The target is a carbohydrate-binding protein from a Bacillota bacterium: MFKNGVLTPDMVSQGEPVTVEYDGLLSRCGADHIYLHYGFDGWHDSRTIPMSHRPVAGYMATVVADGSEEVNFCFKDSANNWDNNSGWNWNCKIK

The starting antibody Fv, with heavy (HC) and light (LC) chains each numbered sequentially: VH: QVQLVQSGAEVKKPGSSVKVSCKASGYTFTSHVLHWVRQAPGQGLEWIGWIEPEYGITEYNEKFKGKATITADESTNTAYMELSSLRSEDTAVYYCARFRSRDNRAYWGQGTLVTVSS VL: DIQMTQSPSTLSASVGDRVTITCRSSQSLVSSSGSNLLEWYQQKPGKAPKLLIYKASTLLSGVPARFSGSGSGTEFTLTISSLQPDDFATYYCFQSYSPLYTFGQGTKVEVK

Predicted starting complex, target first:
């Protein structure tokens, strides 16, 4: 699914990899470093990891779908600016 | 068995600073975000901020920006919270916490009382 | 930030009473999977908070069945069906819908 500069699967099986691609607000405003902030089932077990920049694919990170219902995620840069989809965030469902 | 053990109570004068420690054990320190929570005497819980220890990435409740500074030391599995320019209103118990994880458990330190008195 | 408002702030009750505590959020806490991302904590004097309920209505293992949670969206309720001496404590709602976490202001349940 592609939404507001983010590409992810709509749904994944528990324990499977989820690849997140980002070319949203922070990237378009010229951030040097973008981080994926993610958690499960309402931001539990949350972590913040750096995203890899690829010239063609934009920013990318892969995480394991270790939740029971969904992966929650949003993005931040090194200057503490957030892209949280205007408060909605992004989610990938876990079956 | 996850454990969060905090440093002991502190008595400070207004205008000084204090640094509270939180030593983690029983899990991989860099694999989880660690939170700090304040509770003033007779008052409710207030979330202060978190740190991602592996990368030193932090976020703060707007109320505590400029007051609190959260750091971590991977080599000792210890997080720190420093409070600057202490005032009597900063008198509180300060908790470190790891919020609910996949095992459906939340882990809290025992709390550190910081008293600011003239 | 998501504001969390509890009522009442203080509640006087006797053992055996049915106790109801309300929590209201400034925006919906419903996830894309349909779960309500609200938790309830219990705290006794001098102790760290203890998680009782997550996803608005799911009891943690070891929490007595007299505790229940209900509600959806912006309105949530913690109920103690028959208050016991061990239940005199302060209760907090907590939202995990946002990574900028917030607690309600608390409800103290005290002896009548």
């Amino acid at each position: 699914m592609f939404k507001n500069g983010v590409l992810t699967p709509d749904m994944v099986s528990q324990g499977e990899p989820v690849t997140v691609e980002y070319d949203g607000l922070l990237s378009r405003c010229g951030a040097d470093h973008i981080y994926l902030h993610y958690g499960f089932d309402g931001w539990h077990d949350s972590r913040t990891i750096p995203m890899s920049h690829r010239p063609v694919a934009g920013y990318m990170a892969t995480v394991v779908a270790d939740g029971s219902e969904e992966v929650n995620f949003c993005f931040k840069d090194s200057a503490n600016n957030w892209d949280n989809n205007s408060g909605w965030n992004w989610n990938c469902k876990i079956k | 068995q996850v454990q969060l053990v905090q440093s002991g109570a502190e008595v400070k004068k207004p205008g000084s600073s204090v640094k509270v420690s939180c030593k983690a054990s029983g899990y991989t320190f860099t694999s989880h975000v660690l939170h700090w929570v304040r509770q003033a005497p007779g008052q409710g819980l207030e979330w202060i901020g978190w740190i991602e220890p592996e990368y030193g990435i932090t976020e703060y409740n707007e109320k505590f920006k400029g007051k609190a500074t959260i750091t971590a030391d991977e080599s000792t599995n210890t997080a720190y919270m420093e409070l600057s320019s202490l005032r009597s209103e900063d008198t509180a118990v300060y908790y470190c916490a790891r919020f609910r994880s996949r095992d459906n458990r939340a882990y809290w330190g025992q709390g550190t009382l910081v008293t600011v008195s003239s | 930030d998501i504001q969390m408002t509890q009522s009442p702030s203080t509640l006087s009750a006797s053992v055996g009473d049915r106790v109801t505590i309300t929590c209201r959020s400034s925006q919906s806490l419903v996830s894309s999977s349909g779960s309500n991302l609200l938790e309830w904590y219990q705290q006794k004097p001098g102790k760290a908070p203890k998680l009782l309920i997550y996803k608005a209505s799911t009891l943690l293992s070891g929490v007595p069945a007299r505790f229940s949670g209900s509600g959806s969206g912006t309105e949530f309720t913690l109920t103690i069906s028959s208050l016991q001496p061990d239940d005199f404590a302060t209760y907090y709602c907590f939202q995990s819908y946002s990574p900028l976490y917030t607690f309600g202001q608390g409800t103290k349940v005290e002896v009548k």

All structures and binding effects described here are computed rather than measured.

## Variant 1

According to the model, LC p.Glu39Lys likely enhances binding. The glutamate only grazes target His44, whereas the lysine, perhaps through its longer reach, packs against it and forms a hydrogen bond. Target Asp45 also switches its salt bridge from HC Arg102 to HC Arg98. This variant becomes the parent sequence.

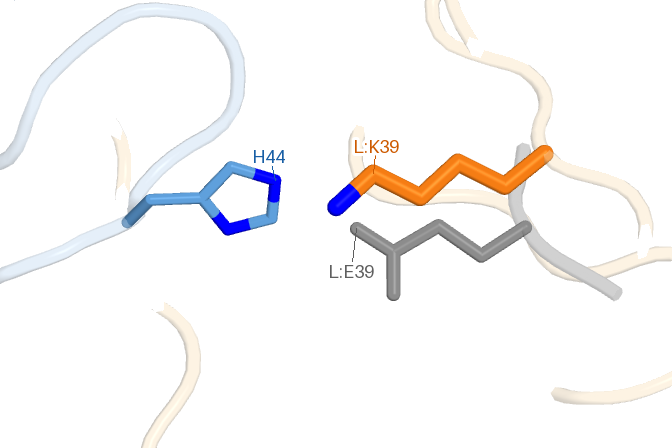
LC p.Glu39Lys beside target His44, with the old side chain gray, the new one orange and the target residue blue. Throughout, dashed lines are the polar contacts of just the one model drawn; only those that persist from model to model count as bonds in the text.

## Variant 2

The form carrying HC p.Asn104Gly and LC p.Ser96Thr is predicted to perform worse than the parent sequence. Threonine preserves packing against target Gly42, while glycine gives up a marginal contact with target His44. Added loop flexibility may contribute, although neither mutation is isolated.

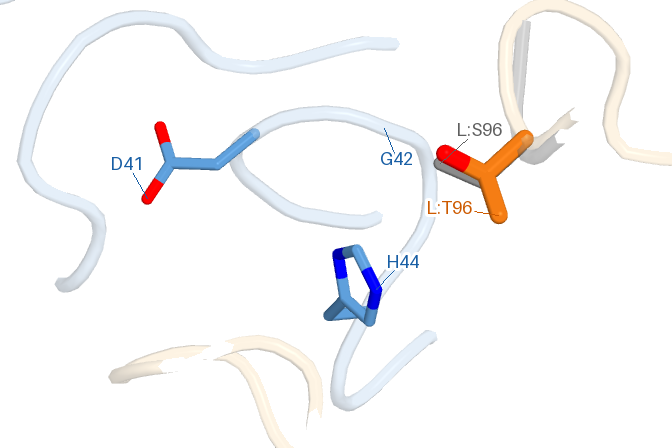
LC p.Ser96Thr with target Asp41, Gly42 and His44.

## Variant 3

Combining HC p.Tyr55Gln with LC p.Ser32Thr, p.Lys55Ile and p.Ser96Phe makes for a far worse predicted binder. The original residues contact target Ile49 and Pro50, Asn91, Glu69 and Gly42, respectively. No reliable pose emerges, so losing the Glu69 salt bridge and crowding Gly42 are only possible explanations.

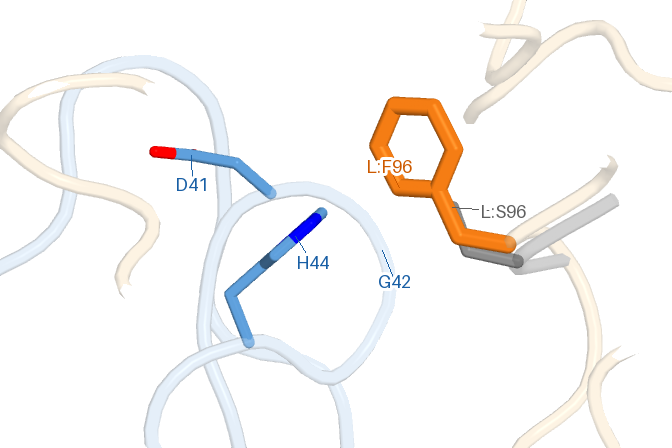
LC p.Ser96Phe with target Asp41, Gly42 and His44.

## Variant 4

With HC p.Ser31Arg and LC p.Ser31Tyr, modelled engagement of the target wanes sharply. The LC serine hydrogen-bonds to target Glu70, where tyrosine may not fit, while the HC serine makes little contact. The new contacts cannot be assigned with confidence.

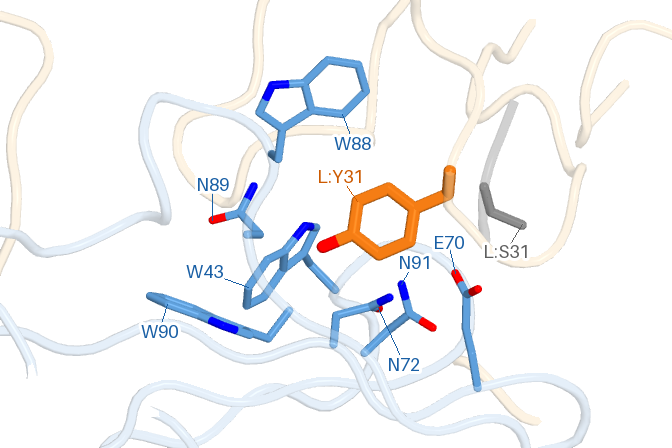
LC p.Ser31Tyr with target Trp43, Glu70, Trp88 and neighbors.

## Variant 5

Compared with the parent sequence, the binder carrying HC p.Glu52Tyr, p.Glu59Met and p.Arg100Tyr with LC p.Pro99Phe shows a large loss of predicted affinity. The glutamates originally bond to target Arg47, Thr48 and Trp82, and the proline rests against target Trp43. Three new aromatic rings may be too bulky, but the pose is too uncertain to tell.

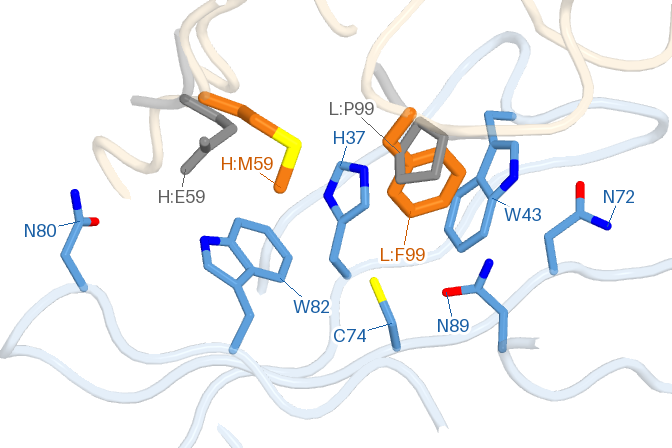
LC p.Pro99Phe and HC p.Glu59Met, overlaid on the parent pose, near target Trp43 and Trp82.

## Variant 6

The model indicates that HC p.Val33Glu with HC p.Ile57Ser likely diminishes binding greatly. Glutamate adds hydrogen bonds to target His37 and Ser46, but serine loses the isoleucine's packing against target Tyr35 and Lys76. The new bonds may not repay the cost of burying a charge and shedding nonpolar contact.

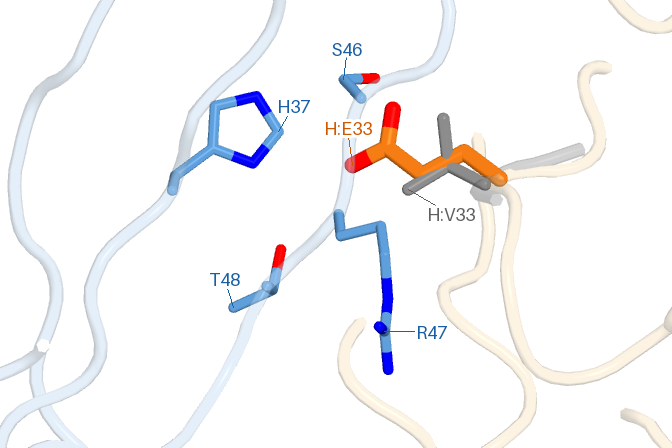
HC p.Val33Glu with target His37, Ser46, Arg47 and Thr48.

## Variant 7

The HC p.Glu52Ser form is predicted to perform on a par with the parent sequence, which is retained. Serine keeps the hydrogen bond to the target Thr48 backbone but loses the salt bridge to target Arg47, suggesting that this charge pair contributes little.

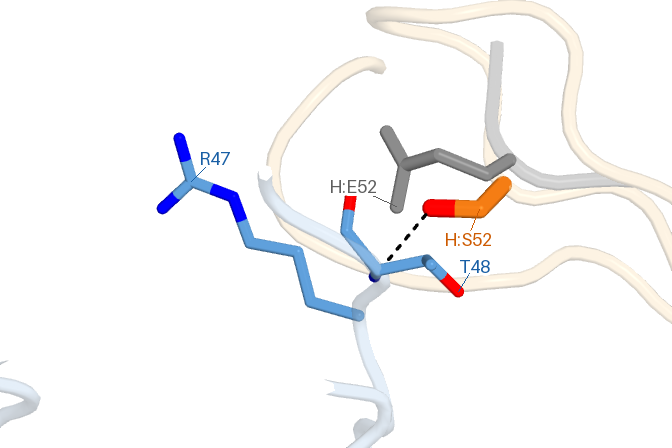
HC p.Glu52Ser with target Arg47 and Thr48.

## Variant 8

Together, HC p.Ser101Pro and LC p.Ser33Arg make for a much poorer binder in the model. Proline, lacking a hydroxyl and an amide hydrogen, loses the hydrogen bonds to target Asp41 and Asp45. Arginine trades a bond to target Glu70 for backbone bonds to target Glu69 and Ile94. Either change could be responsible.

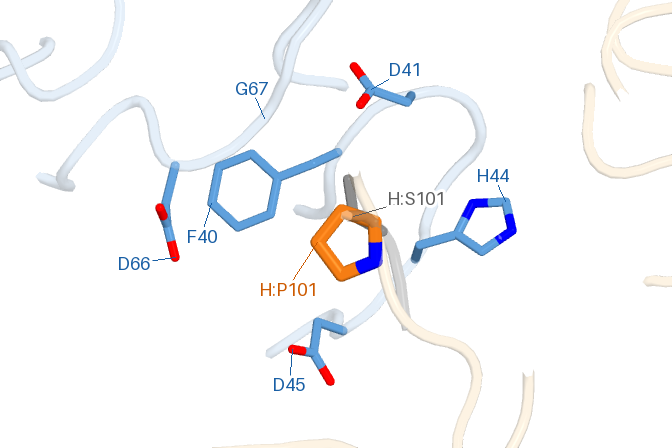
HC p.Ser101Pro with target Phe40, Asp41, His44 and Asp45.

## Variant 9

Predicted engagement by the variant carrying HC p.Glu54Met and p.Arg100Tyr falls steeply. Methionine cannot reproduce the glutamate's salt bridge to target Arg47, while the replaced arginine only brushes target His44 and Asp45. As in variant 5, which shares the tyrosine, no dependable pose is available to identify the cause.

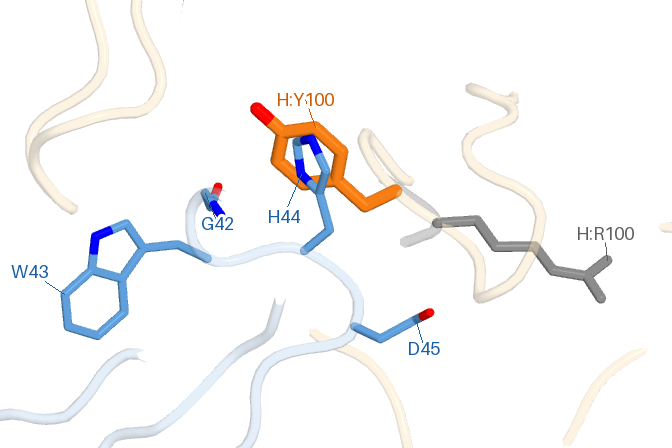
HC p.Arg100Tyr, overlaid on the parent pose, near target Gly42 to Asp45.

## Variant 10

Relative to the parent sequence, the binder carrying HC p.Ser31Leu, p.Val33Asn and p.Arg102Ile with LC p.Ser32Ala loses computed affinity. Asparagine adds a hydrogen bond to target Ser46 and the alanine backbone one to target Glu70, while leucine stays peripheral. Isoleucine forfeits the salt bridge to target Asp66, which may outweigh these gains.

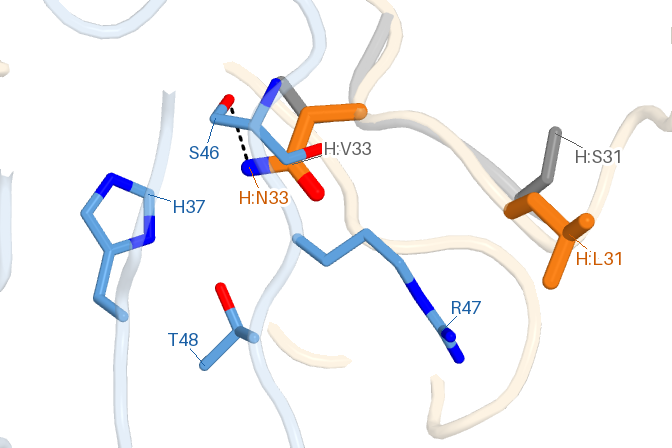
HC p.Val33Asn and p.Ser31Leu with target His37, Ser46 and Arg47.

## Variant 11

From what the model says, LC p.Lys55Arg, p.Ser96Thr, p.Tyr97Phe and p.Pro99Ile together likely enhance binding. Arginine keeps the salt bridge to target Glu69, and threonine the packing against target Gly42. Phenylalanine and isoleucine still contact target Trp43 and now reach Trp88 and Trp82, respectively. This hydrophobic contact plausibly outweighs the loss of two HC salt bridges to target Arg47. All four mutations enter the parent sequence.

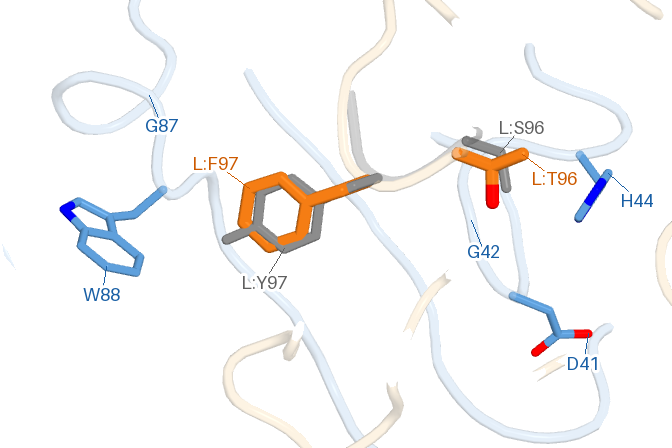
LC p.Ser96Thr and p.Tyr97Phe with target Gly42, His44 and Trp88.

## Variant 12

The form carrying HC p.Ile57Pro and LC p.Phe97Leu is expected to perform far worse than the parent sequence. Leucine loses contact with target Trp88. Proline still lies against target Thr48 and Lys76, although it may strain its loop.

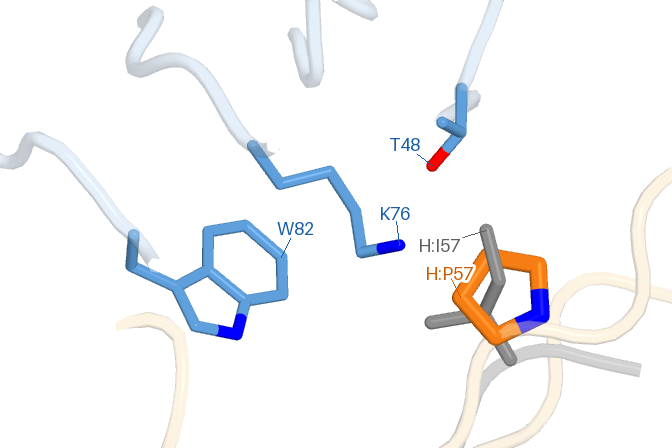
HC p.Ile57Pro with target Thr48, Lys76 and Trp82.

## Variant 13

Alone, LC p.Phe97Leu makes for a worse predicted binder. The backbone bond to target Trp43 survives but packing against target Trp88 disappears, suggesting that the phenyl ring matters. The larger loss in variant 12 implies an additional cost from its proline.

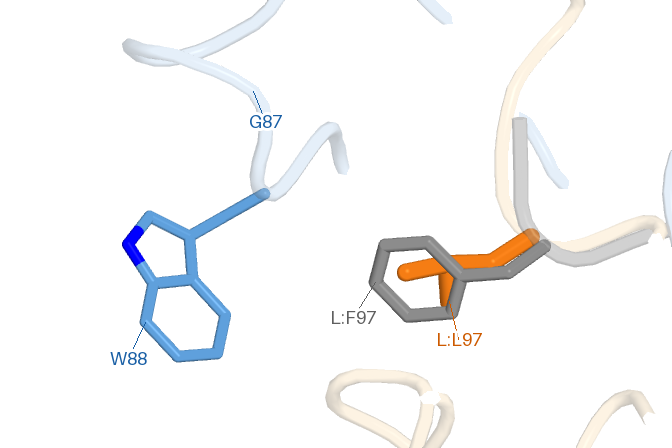
LC p.Phe97Leu with target Gly87 and Trp88.

## Variant 14

With HC p.Ile57Ala and LC p.Leu37Tyr, computed engagement wanes. Alanine still touches target Thr48 and Lys76, and tyrosine extends the leucine's contact with target Gly42 to Asp41 and Glu70. Although HC Phe99 loses its packing against target His44, the contacts do not clearly explain the decline.

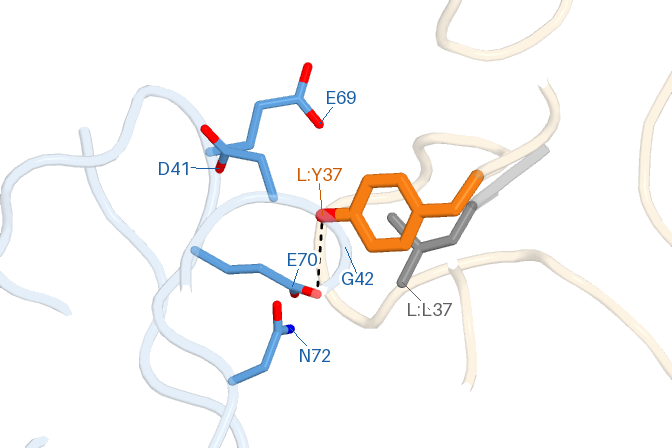
LC p.Leu37Tyr with target Asp41, Gly42 and Glu70.

## Variant 15

In comparison to the parent sequence, the binder carrying HC p.Ser31Trp shows essentially no change in predicted affinity. Packing against target Arg47 replaces a backbone hydrogen bond to it, apparently an even exchange. The mutation is not kept.

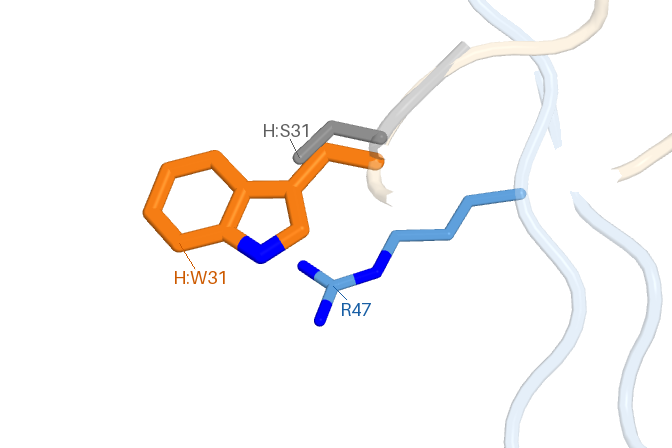
HC p.Ser31Trp with target Arg47.

## Variant 16

The model suggests that HC p.Ser31Asn with LC p.Arg55Lys likely has no appreciable effect on binding. Asparagine keeps the backbone bond to target Arg47 and adds packing. Lysine pairs with target Glu69 as arginine does, so either cation seems adequate. The parent sequence stands.

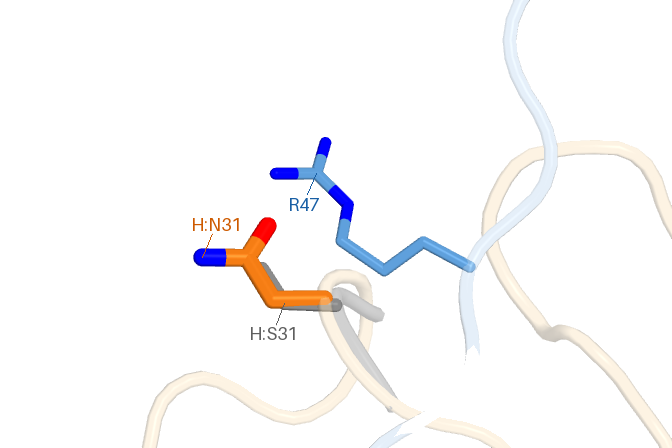
HC p.Ser31Asn with target Arg47.

## Variant 17

The form carrying HC p.Val33Ile and LC p.Val30Leu is predicted to perform better than the parent sequence. Isoleucine retains the backbone hydrogen bond and packing with target Ser46, while leucine just reaches target Trp88 from a position previously without steady contact. Slightly larger aliphatic groups may fill space better, but the contacts change too little to credit either. Both are carried forward.

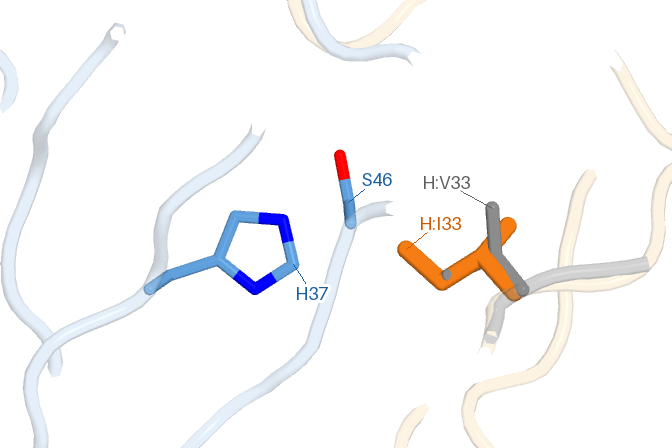
HC p.Val33Ile with target His37 and Ser46.

## Variant 18

Pairing HC p.Ser31Gly with LC p.Lys39Glu makes for a worse binder in the model. Glycine, like serine, hardly meets the target. Glutamate hydrogen-bonds to target His44 without the lysine's packing, and HC Arg98 loses its salt bridge to target Asp45. This mirrors variant 1, though glycine may also contribute.

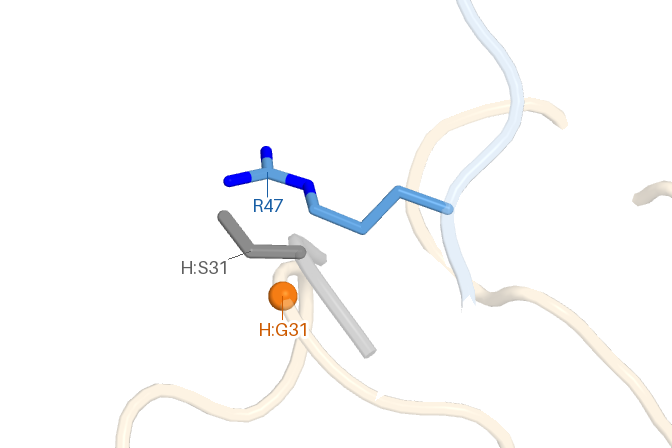
HC p.Ser31Gly with target Arg47.

## Final design

Variant 17 is the best overall, with predicted binding far better than that of the starting Fv. It carries HC p.Val33Ile and LC p.Val30Leu, p.Glu39Lys, p.Lys55Arg, p.Ser96Thr, p.Tyr97Phe and p.Pro99Ile.

Its sequence is: VH: QVQLVQSGAEVKKPGSSVKVSCKASGYTFTSHILHWVRQAPGQGLEWIGWIEPEYGITEYNEKFKGKATITADESTNTAYMELSSLRSEDTAVYYCARFRSRDNRAYWGQGTLVTVSS VL: DIQMTQSPSTLSASVGDRVTITCRSSQSLLSSSGSNLLKWYQQKPGKAPKLLIYRASTLLSGVPARFSGSGSGTEFTLTISSLQPDDFATYYCFQTFSILYTFGQGTKVEVK

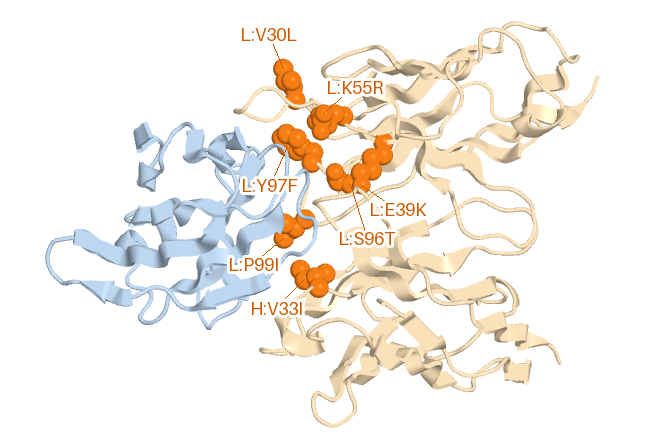
The final complex, with the target pale blue, the binder pale orange and the mutated side chains as orange spheres.

The predictions favor a binder that surrounds the target loop from Asp41 to Ser46 and covers the nearby tryptophans. Lysine is preferred to glutamate at LC 39, facing target His44, and phenylalanine to leucine at LC 97, facing target Trp88. Isoleucines at LC 99 and HC 33, against target Trp43 and Trp82 and against Ser46, respectively, are supported only in combination with other mutations.

Around this core, the favored design meets target Asp45, Asp66 and Glu69 with positive side chains at HC 98, HC 102 and LC 55. It keeps small hydrogen-bonding serines at HC 101 and LC 31, and a nonpolar isoleucine at HC 57. HC 31 and HC 52 appear more tolerant. The predictions argue against proline at HC 57 or HC 101 and aromatic bulk at LC 31, LC 96 or HC 100, although none of these is tested alone.